# Designing a minibinder against FabZ

The target is bacterial 3-hydroxyacyl-[acyl-carrier-protein] dehydratase FabZ.

Target sequence: MVKIEEILECLPHRYPMLLVDRILEMDEVNMKCRGLKNVTINEPFFQGHYPGHPIMPGVLIIESMAQVGAALLLKSPTMSGRIPLIGAIDNVKFKRPVVPGDQLITDCEILWVRAGIGKMRSAATVDGDLAASMEMTFKLLDKGR

Starting binder sequence: NEMDEMFDELFKRAKTPEARERVREYHQVFKDLMAEAKAKGDEDEAMKQFHQMYILIEWDVNN

The predicted pose of the binder on its target:
């Protein structure tokens, strides 16, 4: 279990763009992890998306899923301190809305990472039902770039 | 072939020894991925990944 204090140490993201509360499981041998985002009525994006009808923006679901993968990558001493950039996002599917009260569970797999570039695949569920899935290429920049 | 040409061009444009080393590292990553993909019949997917990453790689080398 990786709790918020460790997440704040390894991820550069902060309020209102930090979208992971815990890492529930981390398998550094198989490069897989599971993260949790508690989606509350107090999230700042619900003010505008949509007034009177709160639905988590799909792009922020994708961002949350990417941050789960980034937590696994940036826990490594060789990658720590780097800034993750999104390259391309592919095969994106949204299967149900994510709303206040939901717990967004993301399973992420790093398919490969070499020389600070790589590819990940992830799927996010709510109550065991698929909410979103995607593949993403990424680049880790040196801090201060 | 196209990939190799694009990396060769990027290497020529790289302005520092560190940037040239990064280009060589990236070039080798994609050579390895293409070899792995060829063994599985997935060359089109590997070339897609190369094109998806090339813009970000070019940006990294130039900055």
């Amino acid at each position: 279990m990786v709790k918020i204090e460790e997440i704040l140490e390894c991820l550069p993201h902060r309020y209102p763009m930090l979208l992971v509360d815990r890492i529930l499981e981390m398998d550094e041998v198989n490069m897989k992890c599971r993260g949790l985002k508690n989606v509350t009525i107090n999230e700042p994006f619900f003010q505008g998306h949509y007034p009177g009808h709160p639905i988590m923006p799909g792009v922020l679901i994708i961002e949350s899923m990417a941050q789960v993968g980034a937590a696994l990558l940036l826990k490594s001493p060789t990658m720590s301190g780097r800034i993750p950039l999104i390259g391309a996002i592919d095969n994106v599917k949204f299967k149900r809305p994510v709303v206040p009260g939901d717990q967004l569970i993301t399973d992420c797999e790093i398919l490969w990472v070499r020389a600070g570039i790589g590819k990940m695949r992830s799927a996010a569920t709510v109550d065991g039902d698929l909410a979103a899935s995607m593949e993403m290429t990424f680049k880790l920049l040196d801090k201060g770039r | 072939n196209e990939m190799d040409e694009m990396f060769d061009e990027l290497f020529k444009r790289a302005k520092t020894p560190e940037a040239r080393e990064r280009v060589r590292e990236y070039h080798q990553v994609f050579k390895d991925l293409m070899a792995e993909a060829k063994a599985k019949g997935d060359e089109d997917e590997a070339m897609k990944q190369f094109h998806q990453m090339y813009i970000l790689i070019e940006w990294d080398v130039n900055n």

Every structure and outcome here reflects a computed prediction of the interface, and none comes from a laboratory measurement.

## Trial 1: V29E, D32E, L33W, M53Y

Q: Binder Val29 rests against target Arg114, which Asp32 only grazes. Binder Leu33 meets target Trp112, and Met53 lies against target Ile117 and Thr137. What follows from V29E, D32E, L33W and M53Y?

A: Predicted binding is weaker, so the starting design remains the current lead. The variant cannot be placed reliably on the target. Larger rings may crowd the interface, but no single change can be blamed.

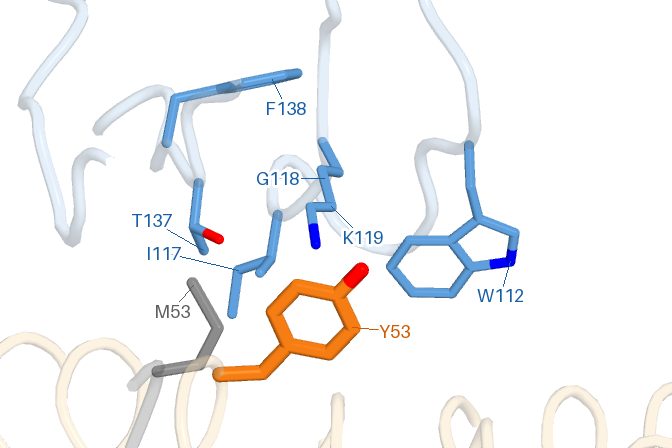
M53Y is shown with the old side chain gray, the new one orange, and target residues including Trp112, Ile117 and Thr137 blue. Throughout, dashed lines are the polar contacts of just the one model drawn; the text follows the consensus of the predictions, so the two can differ.

## Trial 2: D60F

Q: Binder Asp60 touches target Lys139 and makes a salt bridge and a backbone hydrogen bond with target Arg145. How does D60F fare?

A: It brings a predicted loss, and the binder's position becomes uncertain. Phenylalanine has no charge to pair with arginine, which may be the cause.

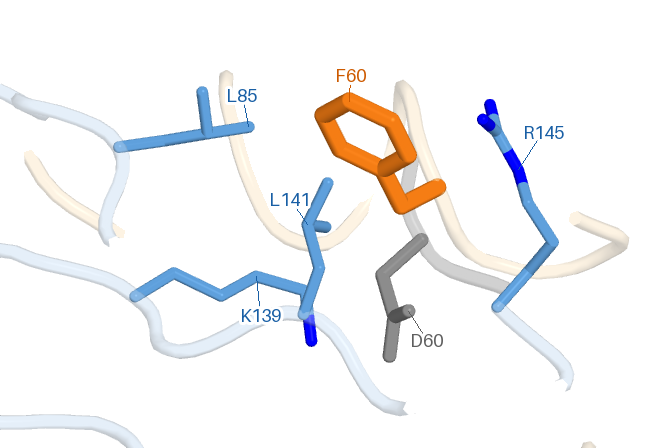
D60F is shown with target Leu85, Lys139, Leu141 and Arg145.

## Trial 3: R22Y, Q52N

Q: Binder Arg22 sits near another positive residue, target Arg145, while binder Gln52 contacts target Ala88. What do R22Y and Q52N do?

A: The pair is predicted to diminish binding, and no dependable arrangement emerges. The shorter reach of asparagine might outweigh any relief of repulsion, though neither change is tested alone.

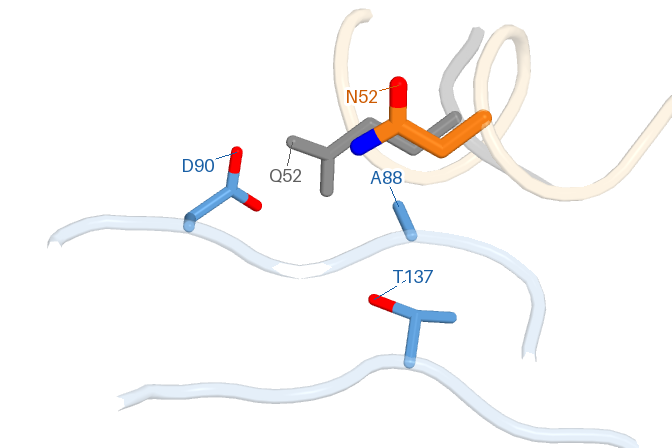
Q52N appears beside target Ala88, Asp90 and Thr137.

## Trial 4: K48N, M53N, L56G, W59F

Q: Binder Lys48 pairs with target Asp90. Along the same helix, Met53 meets target Ile117 and Thr137, Leu56 meets target Leu85 and Lys139, and Trp59 meets target Leu141. What happens with K48N, M53N, L56G and W59F?

A: The modelled interface deteriorates sharply, leaving no trustworthy contacts to read. Removing a charge and so much nonpolar surface together probably strips this helix of its hold.

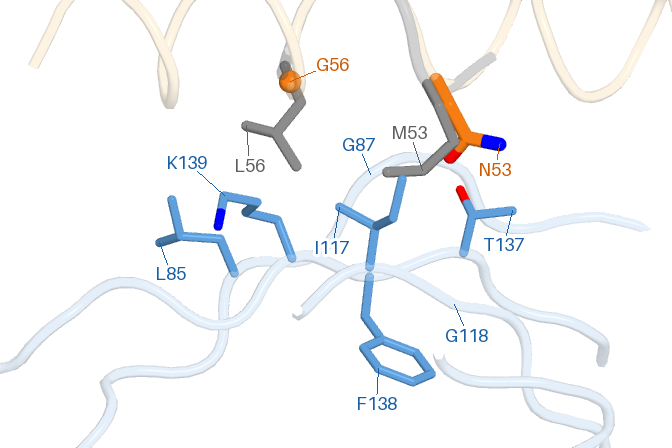
M53N and L56G are overlaid on the earlier design's pose, near target Leu85, Ile117, Thr137 and Lys139.

## Trial 5: D60R

Q: Binder Asp60 lies against target Lys139 and pairs with target Arg145. What is the effect of D60R?

A: Binding is predicted to weaken, and the binder finds no clear placement. Reversing the charge likely turns attraction to these basic neighbours into repulsion.

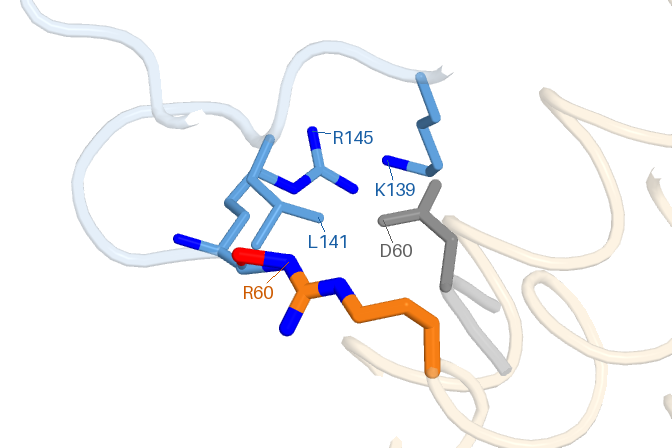
D60R is drawn with target Lys139, Leu141 and Arg145.

## Trial 6: Q49D

Q: Binder Gln49 hydrogen-bonds to target Trp112 and leans against target Lys119. How does Q49D fare?

A: It gives a predicted gain and joins the current lead. Asp49 keeps those contacts and adds a salt bridge to target Lys119, the likely source of the benefit. Binder Phe30 also comes into contact with target Trp112.

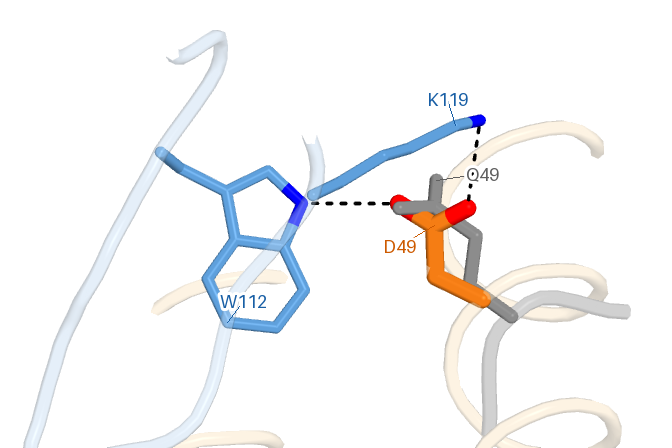
Q49D is shown with target Trp112 and Lys119.

## Trial 7: N1S, Y54W

Q: Neither Asn1, at the binder's tip, nor Tyr54, in its third helix, touches the target consistently. What do N1S and Y54W do?

A: Predicted binding is stronger, and both changes carry forward. The new residues make no lasting target contact either, so the contacts do not explain this result.

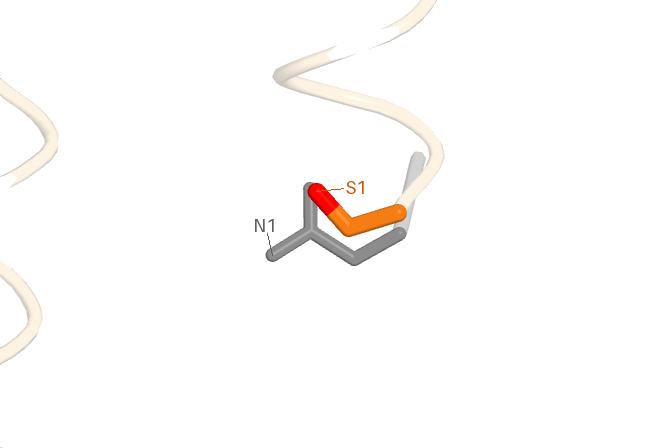
N1S is shown with no target residue near enough to draw.

## Trial 8: D49S, L56F

Q: Binder Asp49 nestles against target Trp112 and Lys119, with a hydrogen bond to the former and a salt bridge to the latter. Binder Leu56 covers target Leu85 and Gly87. What follows from D49S and L56F?

A: A large predicted loss follows, with the binding geometry unresolved. Serine cannot keep the salt bridge and phenylalanine may fit poorly, but this trial cannot separate the effects.

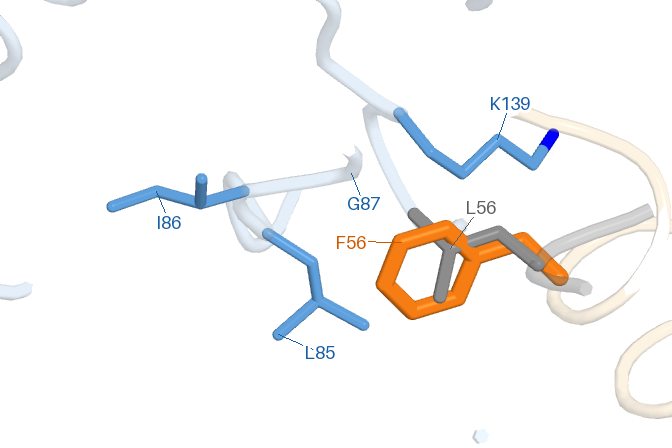
L56F appears beside target Leu85, Ile86, Gly87 and Lys139.

## Trial 9: V29L, K48L, L56E, I57S

Q: Binder Val29 contacts target Arg114, Lys48 pairs with target Asp90, Leu56 covers target Leu85 and Gly87, and Ile57 brushes target Ile117. What happens with V29L, K48L, L56E and I57S?

A: Predicted binding is much weaker, and no reliable complex emerges. Plausible contributors are the removed salt bridge and a charge placed against a nonpolar patch.

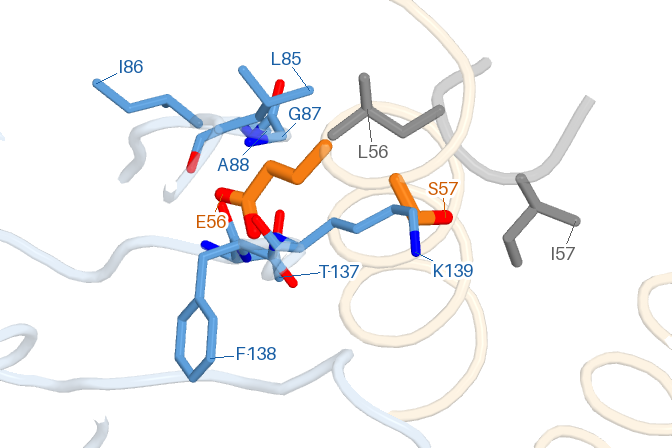
L56E and I57S are overlaid on the earlier design's pose, near target Leu85, Gly87 and Lys139.

## Trial 10: E36F, D60S

Q: Binder Glu36 forms a salt bridge with target Arg114. Binder Asp60 bridges to target Lys139 and Arg145, with a backbone hydrogen bond to the latter. How do E36F and D60S fare?

A: Together they are predicted to diminish binding greatly, and the binder's placement is in doubt. Both remove acidic partners for basic target residues, which probably contributes.

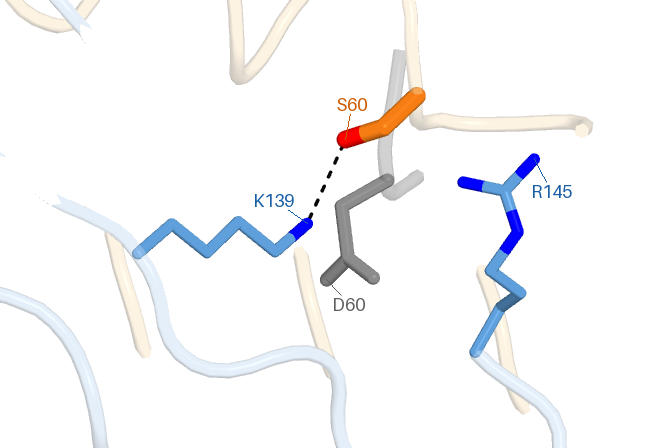
D60S is drawn with target Lys139 and Arg145.

## Trial 11: L56F

Q: Binder Leu56 rests on a target strand at Leu85 and Gly87. What does L56F do alone?

A: The modelled interface deteriorates, though less than when D49S accompanies it. Phe56 reaches target Leu85, Ile86, Gly87 and Lys139, but binder Gln52 loses contact with target Thr137, and binder Met53 with target Phe138. The ring seems to gain its contacts at its neighbours' expense.

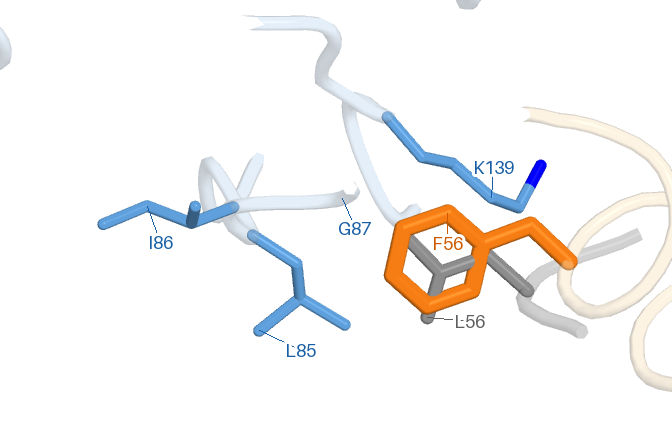
L56F is shown with target Leu85, Ile86, Gly87 and Lys139.

## Trial 12: M53L

Q: Met53, in the binder's third helix, lies against target Ile117, Thr137 and Phe138. What is the effect of M53L?

A: Predicted binding is much stronger, making this the current lead. Leu53 keeps those partners and adds target Trp112. Binder Gln52 gains a hydrogen bond to target Thr137, and binder Leu56 touches target Lys139. Branched and less flexible than methionine, leucine may seat the helix more snugly on the strands.

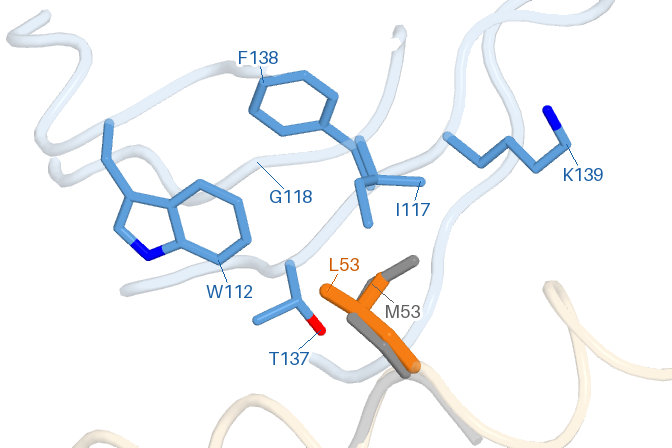
M53L appears among target Trp112, Ile117, Thr137 and Phe138.

## Trial 13: L53F

Q: Binder Leu53 contacts target Trp112, Ile117, Thr137 and Phe138. How does L53F fare?

A: The predicted loss is large. Phe53 trades target Phe138 for Gly118, while binder Phe30 and Asp49 both lose contact with target Trp112, including the aspartate's hydrogen bond. The ring is probably too bulky to preserve the surrounding fit.

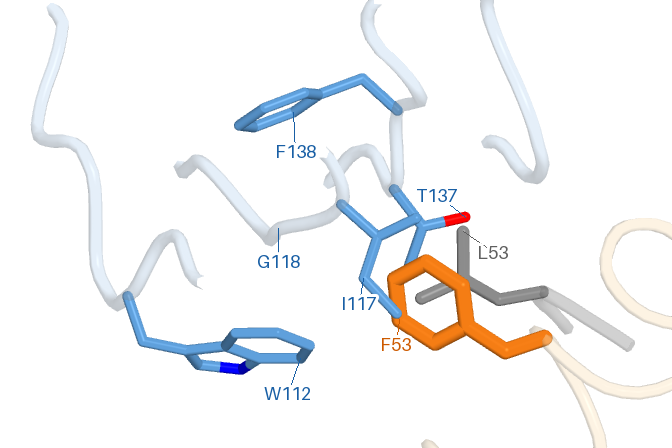
L53F is drawn with target Trp112, Ile117, Gly118, Thr137 and Phe138.

## Trial 14: D60Q

Q: Binder Asp60 pairs its charge with target Lys139 and Arg145 and has a backbone hydrogen bond with the latter. What happens with D60Q?

A: Modelled binding weakens. Gln60 keeps the backbone bond, hydrogen-bonds to target Lys139 and touches target Leu141 and Asp142, but its salt bridges are gone. Binder Arg22 gains a salt bridge to target Asp142, Tyr26 exchanges its hydrogen bond to target Lys139 for simple contact, and Leu53 leaves target Ile117. As phenylalanine and arginine also bring predicted losses here, the negative charge appears to matter.

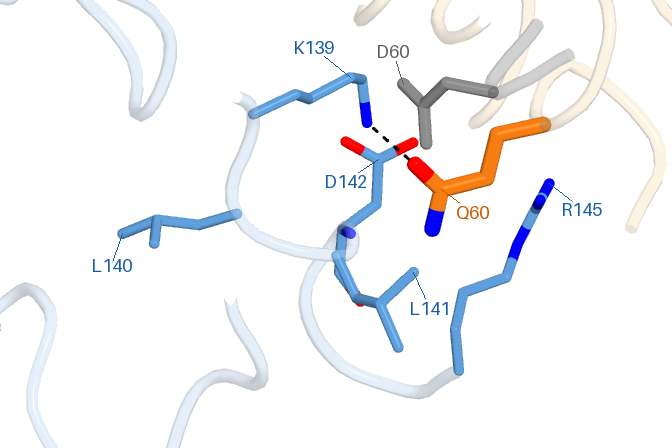
D60Q is shown with target Lys139, Leu141, Asp142 and Arg145.

## Trial 15: E2N, L33K, H51R, I55G

Q: Binder Leu33 lies against target Trp112 and Arg114, whereas binder Glu2, His51 and Ile55 have no persistent target contact. What follows from E2N, L33K, H51R and I55G?

A: The set is predicted to boost binding and enters the current lead. Lys33 still touches target Trp112, now joined by binder Val29. Target Arg114 leaves binder position 33 and switches its salt bridge from binder Glu36 to Asp32. Binder Asp49 loses its close fit against target Lys119 but keeps their salt bridge. The rearrangement may help, though no single change can take the credit.

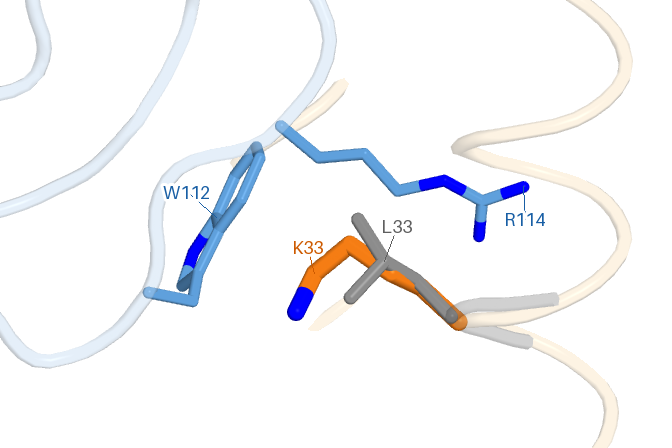
L33K appears beside target Trp112 and Arg114.

## Trial 16: E45A, L53E, L56D, I57F

Q: Binder Glu45 pairs with target Lys119, near the like-charged target Glu135. Binder Leu53 meets target Trp112, Ile117, Thr137 and Phe138, Leu56 meets target Leu85, Gly87 and Lys139, and Ile57 skims target Ile117. What do E45A, L53E, L56D and I57F do?

A: The modelled interface deteriorates severely, with no credible docking arrangement. Burying acids on a largely nonpolar surface is a likely cause, although the other changes may contribute.

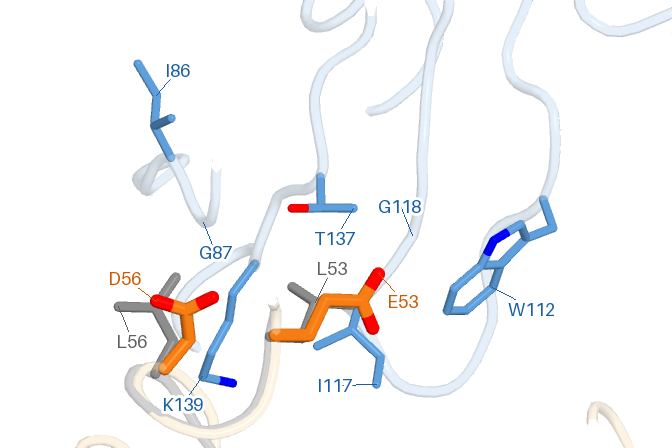
L53E and L56D are overlaid on the earlier design's pose, near target Gly87, Trp112, Ile117 and Thr137.

## Trial 17: L53V

Q: Binder Leu53 spans target Trp112, Ile117, Thr137 and Phe138. What is the effect of L53V?

A: Predicted binding is weaker, and the current lead stands. Val53 retains only target Ile117 and Thr137. New contacts from binder Glu25, Tyr26 and Ile57 to target Ala115, Lys139 and Ile117, respectively, do not compensate. Valine is probably too short to fill the site.

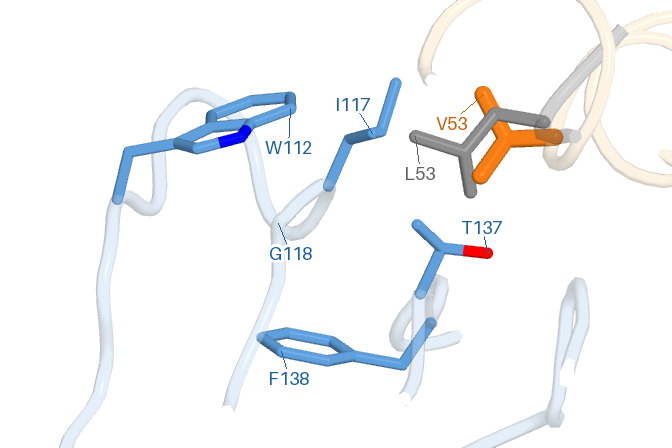
L53V is drawn with target Trp112, Ile117, Thr137 and Phe138.

## The resulting design

The best design overall comes from trial 15 and carries N1S, E2N, L33K, Q49D, H51R, M53L, Y54W and I55G. Its predicted binding is much stronger than that of the start, and its interface is modelled with confidence.

Final binder sequence: SNMDEMFDELFKRAKTPEARERVREYHQVFKDKMAEAKAKGDEDEAMKDFRQLWGLIEWDVNN

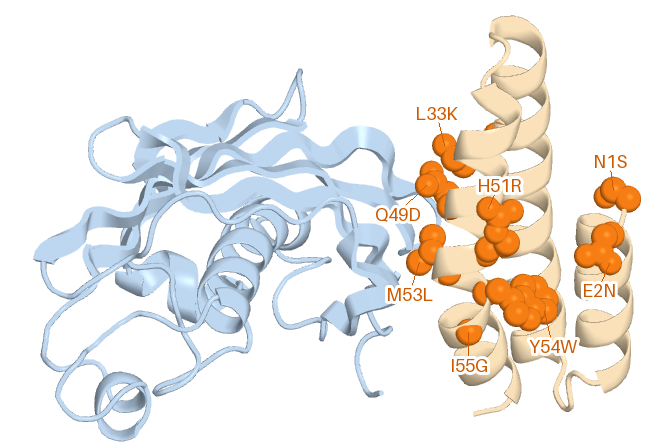
The whole final complex shows the target in pale blue and the binder in pale orange, with side chains that differ from the start as orange spheres.

## What FabZ wants from a binder

The predictions favor a closely fitted nonpolar core against the target's strands. Leucine suits binder position 53 best among the residues tried, reaching target Trp112, Ile117, Thr137 and Phe138. At binder position 56, over target Leu85 and Gly87, leucine is preferred to phenylalanine. Binder Tyr26, Val29, Phe30, Lys33, Gln52 and Trp59 extend the modelled contact surface, though none is tested alone.

Around this core, the predictions favor acids facing the target's basic residues: binder Asp49 by target Lys119 and Trp112, and binder Asp60 by target Lys139 and Arg145. Salt bridges from binder Asp32, Glu45 and Lys48 to target Arg114, Lys119 and Asp90, respectively, also match charges, but their individual value is untested.

The predictions argue against phenylalanine at binder position 53 or 56, a smaller valine at 53, and removal of the negative charge at 60. Polar residues or glycine in place of the core side chains also look best avoided, although that evidence comes only from combined changes.